The target is a four helix bundle protein from the Parcubacteria group.

Target sequence: MVKIETFKDLKVWQKSHHLVLIVYRLTRSFFSDERYSLVSQIRRAVVSIASNIVEGFNRRSIKDSLNFYNISRSSLEEVKYQLLVVHDLDYISELDYQNVVSQCDKVGKMLNAWSNSQRINFNS

Starting binder: MTAEEFEKVLPKEDLEPVKEKAEELIEALKKLMGKHAEERYKNPSPLQVLGIIIGFGDDEFAKKLKEKFEKSDNPHAKAFVEFFKSINQ

Predicted structure:
Amino acid sequence: MVKIETFKDLKVWQKSHHLVLIVYRLTRSFFSDERYSLVSQIRRAVVSIASNIVEGFNRRSIKDSLNFYNISRSSLEEVKYQLLVVHDLDYISELDYQNVVSQCDKVGKMLNAWSNSQRINFNS
Amino acid sequence: MTAEEFEKVLPKEDLEPVKEKAEELIEALKKLMGKHAEERYKNPSPLQVLGIIIGFGDDEFAKKLKEKFEKSDNPHAKAFVEFFKSINQ
Repeated sequence: MVKIETFKDLKVWQKSHHLVLIVYRLTRSFFSDERYSLVSQIRRAVVSIASNIVEGFNRRSIKDSLNFYNISRSSLEEVKYQLLVVHDLDYISELDYQNVVSQCDKVGKMLNAWSNSQRINFNS
Repeated sequence: MTAEEFEKVLPKEDLEPVKEKAEELIEALKKLMGKHAEERYKNPSPLQVLGIIIGFGDDEFAKKLKEKFEKSDNPHAKAFVEFFKSINQ
């Protein structure tokens, strides 16, 4: 039996929330002032992925929902670039980088699929 | 995907369970989201129905639908299969 009781039941949100937790844990060990700026930027961007999915889910119009999902997609690309920077500066291991990027890719695919399934204009 | 295209991809014996599942999920969404869900899903497209089933859905039921859709050349069926793969990899 499938239950829908809250936005937390949406699978793309669940995956994006998991990504937030991964990034927070991954960046917890960044202690220098130089690294703190990167941590602040990455954490803001990754939270924006999940928060914009929640906003889009709760919008009255489909058009508004799709706009929020586009913002979420943009935030995801920002995170992917910031993770590349963090990796190239040797702040995270190759294994951690590959794992978190794989999670980013999964979120991106789910977000695109969910967003596309909500479109009306090619079937209205 | 139009209703006509959807019916060509999915045999009639599979359509009724999809409609029943969709009604169940849409009623749950209306309770959660109120009147704007009623307006949004008043006449849901087949793609919206499939998205809700996959996005919130029963994994076994969705897997059976994916298998049916994999046999189709319909571009919307291909998009559905890619969505399903993204949540089960």

Every structure and outcome here came from computational prediction, and none was measured.

The first variant changed the binder's phenylalanine 83 to methionine, replacing a ring that packed against the target's Ala113 and Trp114. Against the reference, at this point the starting design, it was predicted to leave binding about unchanged and was not kept. Methionine held Ala113 and lost Trp114, so a flexible nonpolar chain was apparently an adequate substitute.

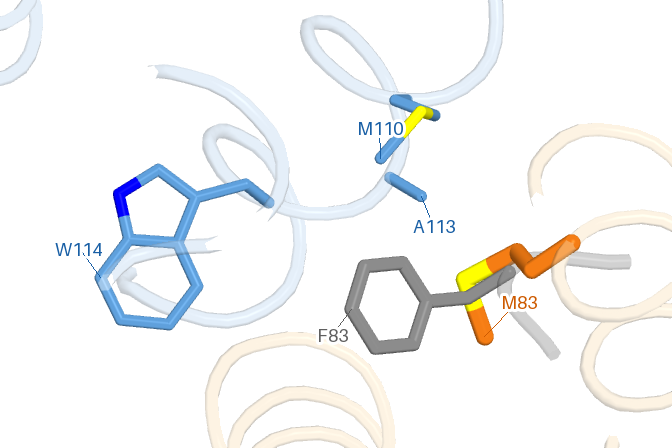
Phenylalanine 83 to methionine near the target's Met110, Ala113 and Trp114, with the old side chain gray, the new one orange and target residues blue. In every panel, a dashed line is a polar contact in that particular model; the text follows the consensus of the predictions, so the two can differ.

Next came serine 45 to isoleucine, at a binder loop position with no consistent target contact. By the model's reckoning, this variant was a weaker binder than the reference. It could not be placed reliably on the target. The contacts don't explain why, though a branched, greasy residue may have suited the loop poorly.

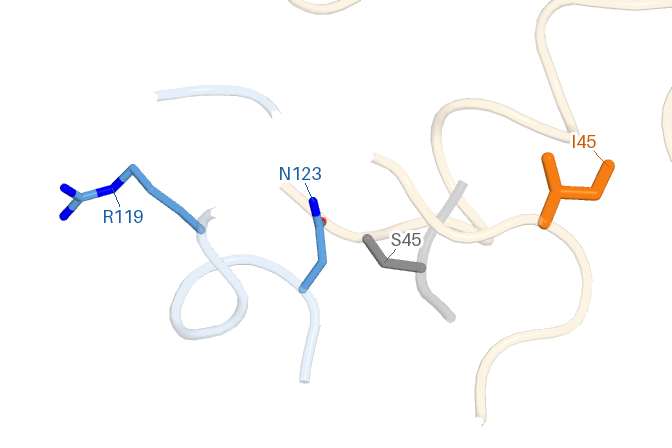
Serine 45 to isoleucine, overlaid on the reference pose, near the target's Arg119 and Asn123.

Tyrosine 41 to asparagine was paired with glycine 57 to leucine. The tyrosine had hydrogen-bonded to the target's Gln118, and the glycine's backbone to the target's Lys11. Predicted affinity decreased sharply, and no dependable binding geometry emerged. Asparagine may have been too short to reach, or leucine unable to adopt the glycine's loop conformation, but the two effects could not be separated.

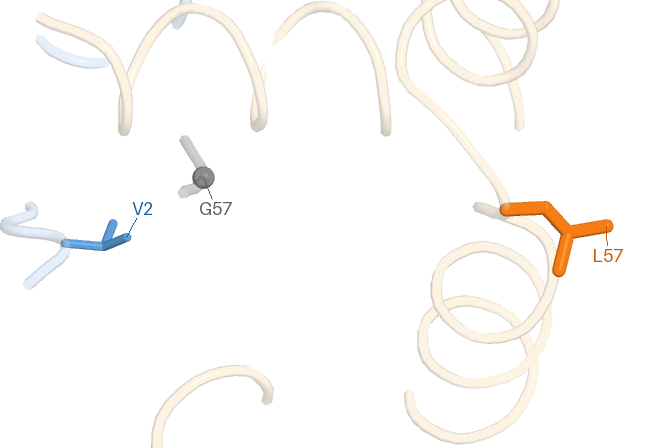
Glycine 57 to leucine, overlaid on the reference pose, near the target's Val2.

One variant combined glutamate 24 to aspartate, arginine 40 to glutamate, phenylalanine 56 to methionine and serine 86 to lysine. On the target, Glu24 had grazed Met1 and Val2, while Arg40 had hydrogen-bonded to Ser65 and the Arg59 backbone and leaned on Ile62. Phe56 had nestled among the target's Ile4, Asp9, Leu10, Phe57 and Trp114, and Ser86 had rested on its Lys109 and Met110.

With these mutations, modelled affinity fell a long way, and the binder's placement became uncertain. Glutamate cannot donate arginine's hydrogen bonds, and the new lysine could have been repelled by the target's Lys109, but no single cause was isolated.

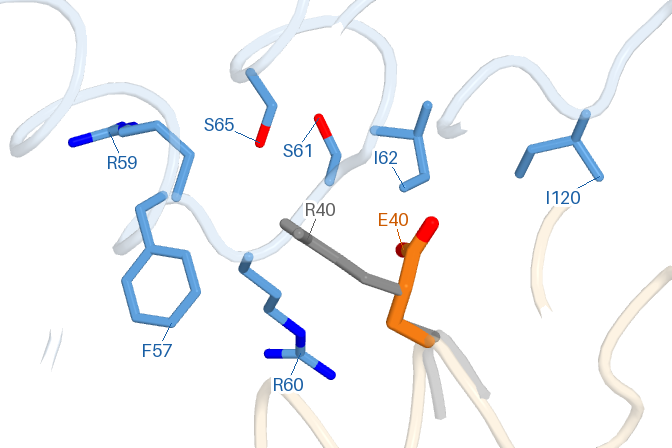
Arginine 40 to glutamate, overlaid on the reference pose, with target residues including Arg59, Ile62 and Ser65.

Phenylalanine 56 to tryptophan, in that same largely nonpolar pocket, came with aspartate 58 to proline, at a loop residue that had only brushed the target's Val2. The predicted call was worse. No trustworthy complex was obtained. The larger ring might have crowded the pocket, or proline might have strained the loop.

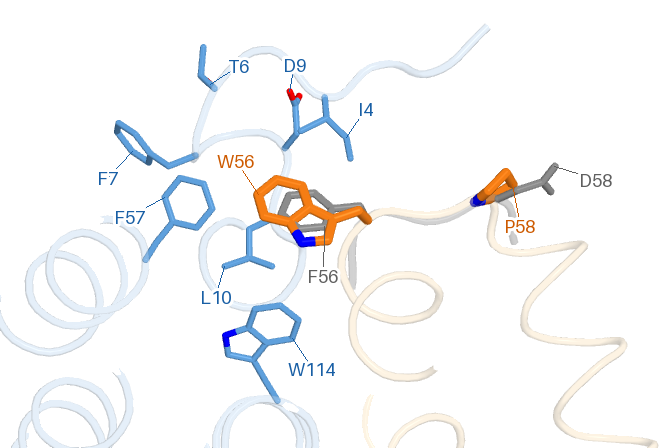
Phenylalanine 56 to tryptophan and aspartate 58 to proline, with target residues including Ile4, Leu10, Phe57 and Trp114.

Phenylalanine 56 to isoleucine then replaced the ring in that pocket with nothing else changed. The complex was expected to form more readily, and this variant became the reference. Isoleucine kept the target's Ile4, Leu10 and Trp114 while letting go of its Asp9 and Phe57. Elsewhere, the binder's Arg40 gained a hydrogen bond to the target's Gln118, and its Gln48 gained one to the target's Ser117 backbone. Perhaps the smaller side chain let this version of the binder settle more comfortably.

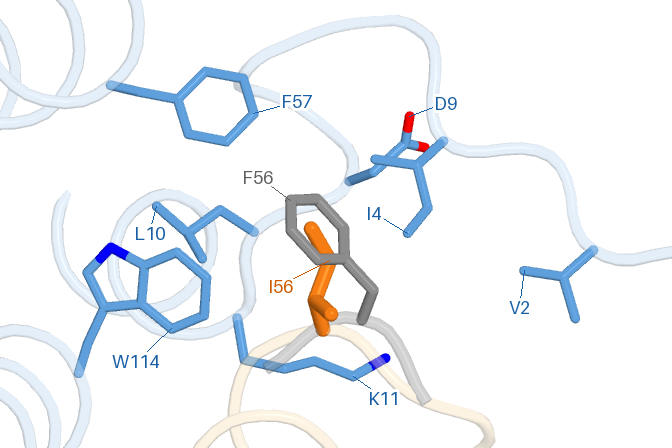
Phenylalanine 56 to isoleucine, with target residues including Ile4, Leu10 and Trp114.

Isoleucine 54 to lysine was tried with phenylalanine 83 to methionine. The isoleucine had lightly touched the target's Lys11, and the ring now lay against the target's Lys109 and Ala113. Against the reference, the pair was predicted to make a much poorer binder, and it had no well-defined pose. Since Met83 had been tolerated earlier, Lys54 was the likelier cause, putting positive charge near target lysines. That earlier comparison used a different reference, though.

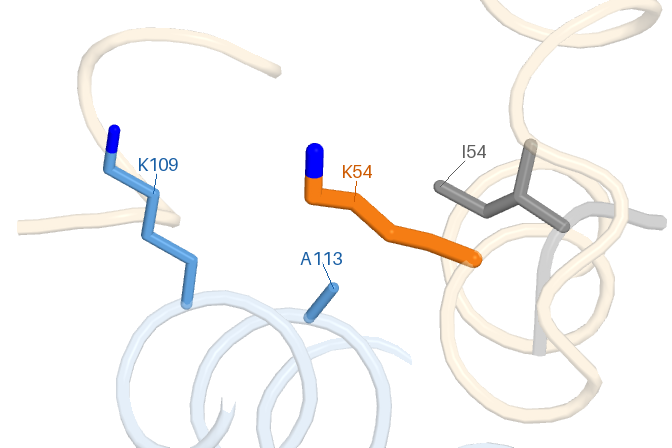
Isoleucine 54 to lysine, near the target's Lys109 and Ala113.

Leucine 32 to valine accompanied serine 86 to aspartate. The leucine had packed on the target's Glu5 and Phe57, and the serine on its Lys109. By the model's reckoning this was a stronger binder, and both mutations were carried forward. Valine sat against the target's Ile4 and Glu5, while aspartate only skimmed its Lys109, Met110 and Ala113. The binder's Ile54 also gained a backbone hydrogen bond to the target's Lys11. A closer fit at position 32 or a negative charge near Lys109 could have helped, although no salt bridge appeared.

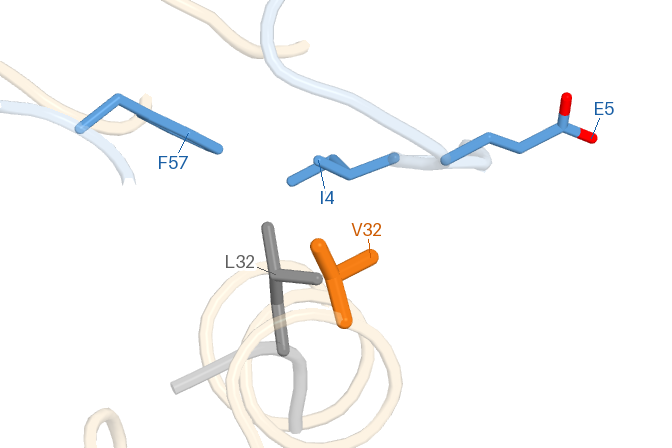
Leucine 32 to valine, with the target's Ile4, Glu5 and Phe57.

Phenylalanine 83 to tyrosine added a hydroxyl to a ring that in this reference touched the target's Ala113 and Ser117. Computed affinity decreased greatly. Tyrosine kept only Ala113, and the binder lost its hydrogen bonds from Glu24 to the target's Val2 and from Ile54 to the target's Lys11. Given that methionine alone had been tolerated, the trouble was probably fitting a polar group onto the tip of a rigid ring here.

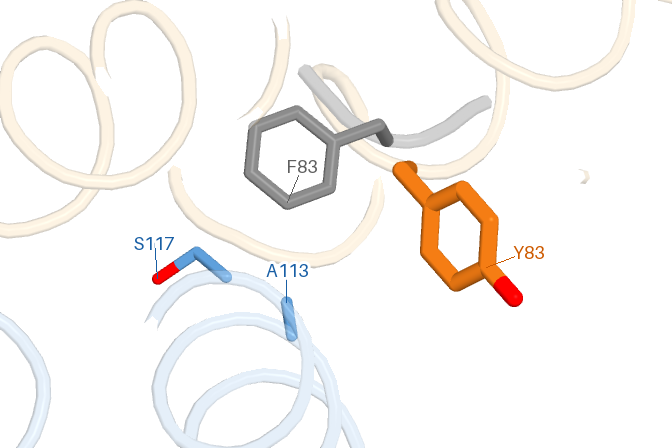
Phenylalanine 83 to tyrosine, with the target's Ala113 and Ser117.

Arginine 40 to alanine shortened a side chain that hydrogen-bonded to the backbone of the target's Phe57 and Arg59 and packed on its Arg60 and Ile62. With this mutation, predicted affinity dropped steeply. The binder shifted, and alanine made only glancing contact with the target's Ile62 and Ile120. The binder's His36 picked up a hydrogen bond to the target's Arg60 backbone, but that apparently could not replace the arginine's grip on the loop.

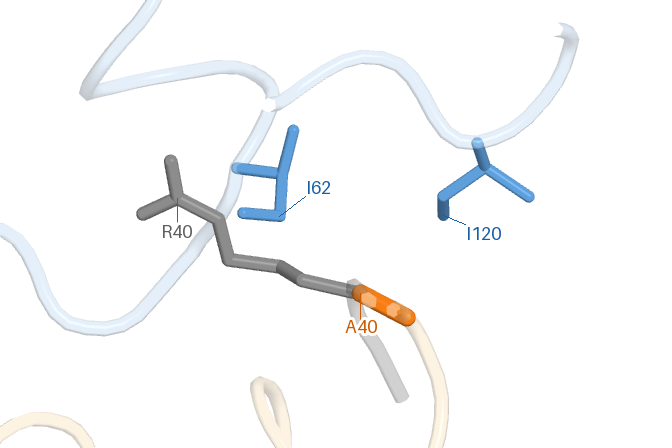
Arginine 40 to alanine, with the old binder overlaid on the new pose, near the target's Ile62 and Ile120.

Arginine 40 to alanine was then combined with lysine 21 to tyrosine, histidine 36 to lysine and isoleucine 52 to leucine. While Arg40 held that target loop, His36 had packed and hydrogen-bonded against the target's Arg60. Lys21 and Ile52 had made only faint contact with the target's Val2 and Trp114, respectively. The predicted call was better, and the whole set entered the reference.

The binder shifted, and Lys36 hydrogen-bonded to the target's Ser65 and the backbone of its Gly56, Phe57 and Arg59, while packing along Arg60, Ser61 and Ile62. Tyr21, Ala40 and Leu52 settled on the target's Val2, Ile62 and Ser117, respectively. Lysine seemed to have taken over the arginine's job, since its charged amine suits backbone carbonyls. That would explain why Ala40 was now acceptable, although the lysine's share of the gain was not isolated.

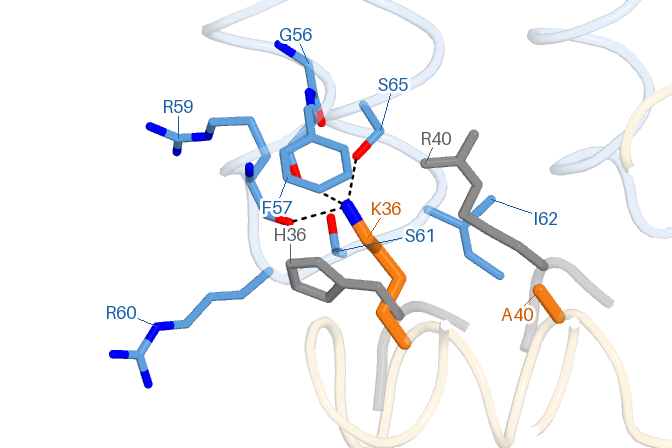
Histidine 36 to lysine and arginine 40 to alanine, with the old binder overlaid on the new pose, beside the target's Gly56, Phe57, Arg59 to Ile62, and Ser65.

Glutamine 48 to serine came with glutamine 89 to tyrosine. Gln48 had lain on the target's Ser117 and hydrogen-bonded to the backbone there and at Arg119, while Gln89 had just reached the target's Lys15. The complex was expected to form about as readily, so the reference stayed. Serine retained the Ser117 contacts, and tyrosine hydrogen-bonded to the target's Lys11. A short polar residue may have sufficed at position 48, or gains and losses may have cancelled.

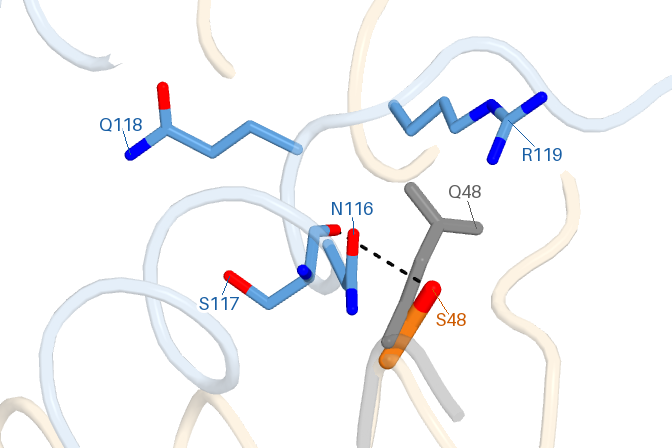
Glutamine 48 to serine, with the target's Asn116, Ser117, Gln118 and Arg119.

Isoleucine 87 to valine trimmed a side chain resting on the target's Met110. Against the reference, it was predicted to leave binding much the same and was not adopted. Valine hardly reached Met110, which suggested that tight packing there contributed little.

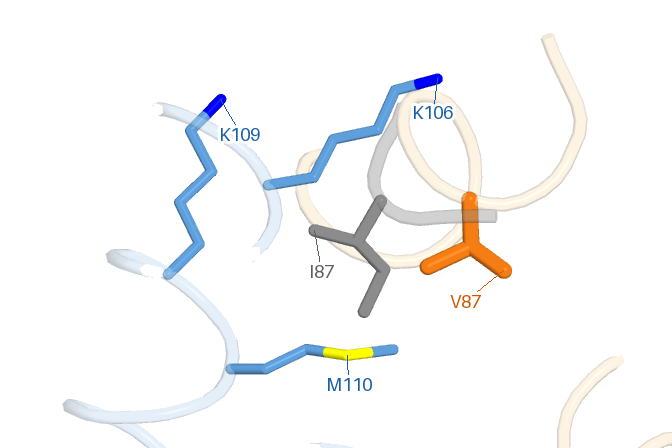
Isoleucine 87 to valine, with the target's Lys106, Lys109 and Met110.

Tyrosine 41 to serine was joined by leucine 52 to asparagine. Both old residues had packed on the target's Ser117, and the tyrosine had also hydrogen-bonded to that residue's backbone and to the target's Gln118. By the model's reckoning this was a far weaker binder, and its position on the target was unresolved. Serine probably lacked tyrosine's reach, and asparagine put a polar group where leucine had packed. Either could have been responsible.

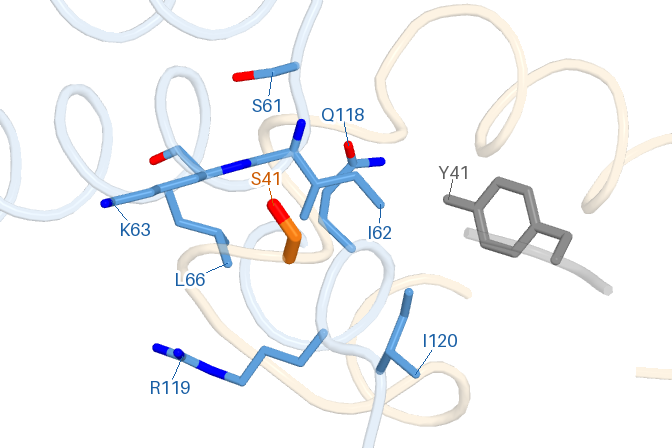
Tyrosine 41 to serine, overlaid on the reference pose, with target residues including Ile62, Gln118 and Ile120.

Leucine 25 to isoleucine and isoleucine 87 to lysine altered residues touching the target's Val2 and Met110, respectively. Modelled affinity decreased. Ile25 still packed on Val2, whereas Lys87 found no lasting partner. Valine had lost most of the Met110 contact without a penalty, so positive charge near the target's Lys106 and Lys109 was a more plausible cause than lost packing. An effect of Ile25 could not be excluded.

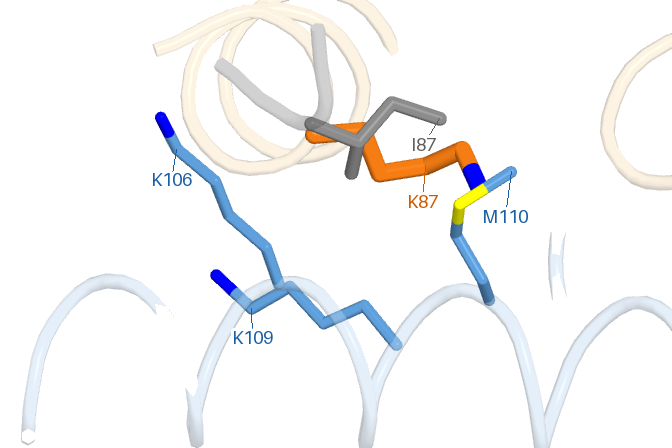
Isoleucine 87 to lysine, with the target's Lys106, Lys109 and Met110.

Proline 17 to leucine was made alongside isoleucine 56 to phenylalanine, which restored the starting residue. The proline had no regular target contact, and the isoleucine now touched the target's Ile4 and Trp114. With both mutations, predicted affinity climbed, and the variant became the reference. Phenylalanine kept those partners and added the target's Asp9 and Leu10, while Leu17 stayed clear of the target. Isoleucine had been favored earlier, so the preference may have changed with the shifted pose. Alternatively, removing a proline may have steadied the binder's second helix.

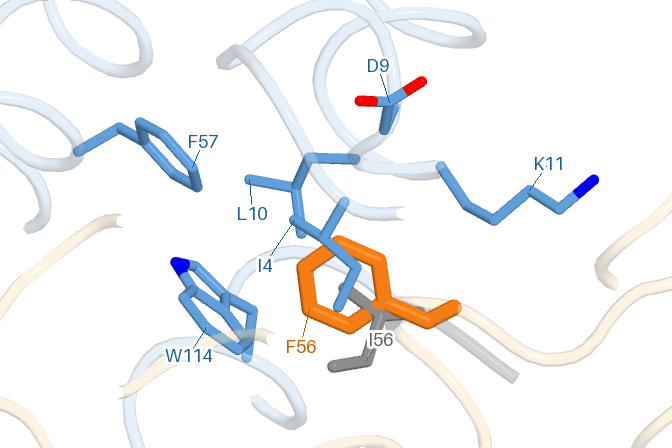
Isoleucine 56 to phenylalanine, with target residues including Ile4, Asp9, Leu10 and Trp114.

Lysine 36 to histidine was paired with glutamine 48 to methionine. The lysine had made its hydrogen bonds around the target's Gly56 to Ser65 stretch, and the glutamine had packed on the target's Ser117 and bonded to its backbone. The predicted call was much worse, with no credible pose. Methionine could not make the glutamine's hydrogen bond, and His36 with Ala40 recreated a combination that had already fared badly. Both changes may have contributed.

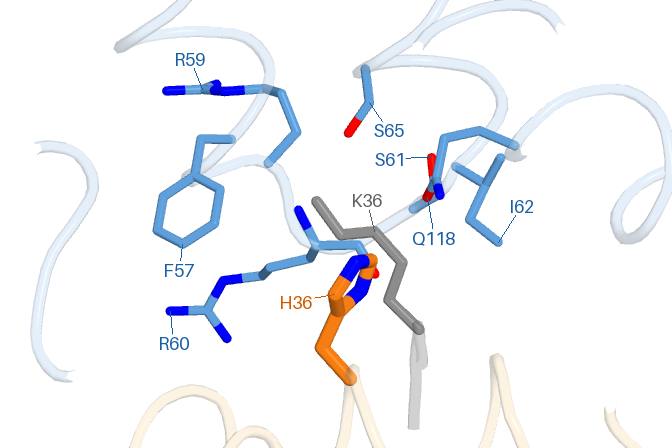
Lysine 36 to histidine, with target residues including Phe57, Arg59, Arg60, Ile62 and Ser65.

The best design overall was the variant that introduced Leu17 and restored Phe56. It also carried Tyr21, Val32, Lys36, Ala40, Leu52 and Asp86. It was predicted to bind far better than the start, with a confidently modelled interface.

Final binder: MTAEEFEKVLPKEDLELVKEYAEELIEALKKVMGKKAEEAYKNPSPLQVLGLIIGFGDDEFAKKLKEKFEKSDNPHAKAFVEFFKDINQ

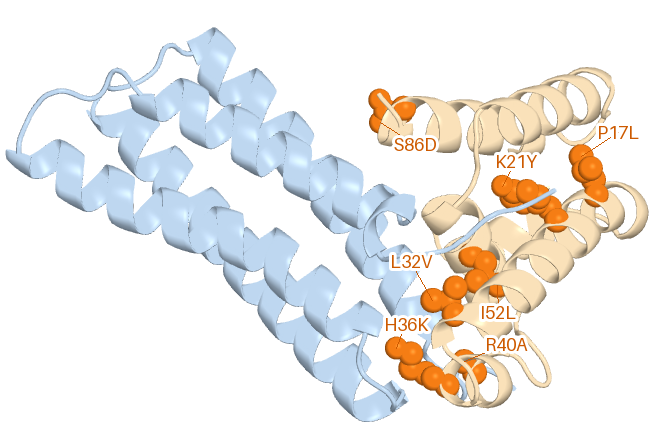
The whole final complex, with the target pale blue, the binder pale orange and side chains that differ from the start shown as orange spheres.

The predictions favored a long, positively charged hydrogen-bond donor reaching the target's backbone around Phe57 and Arg59. Either Arg40 or Lys36 on the binder could supply it, and variants with neither fared much worse.

They also favored nonpolar cover for the target's Val2, Ile4, Leu10, Phe57 and Trp114, provided by binder positions 21, 25, 28, 29, 32, 33 and 56. Position 56 accepted isoleucine or phenylalanine depending on context, and neighboring Gly55 kept a backbone hydrogen bond to the target's Lys11. Around the target's Ser117 and Gln118, the preferred binder had Tyr41, a polar residue at 48 and a nonpolar one at 52, though this evidence came from combined mutations.

Near the target's Lys106, Lys109, Met110 and Ala113, the predictions supported nonpolar residues at binder positions 54, 83 and 87, and accepted aspartate at 86. They argued against tyrosine at 83 and isoleucine at 45. Less firmly, since these changes were never made alone, they also argued against shortening Tyr41 or placing lysine at 54, 86 or 87, close to the target's own positive charges.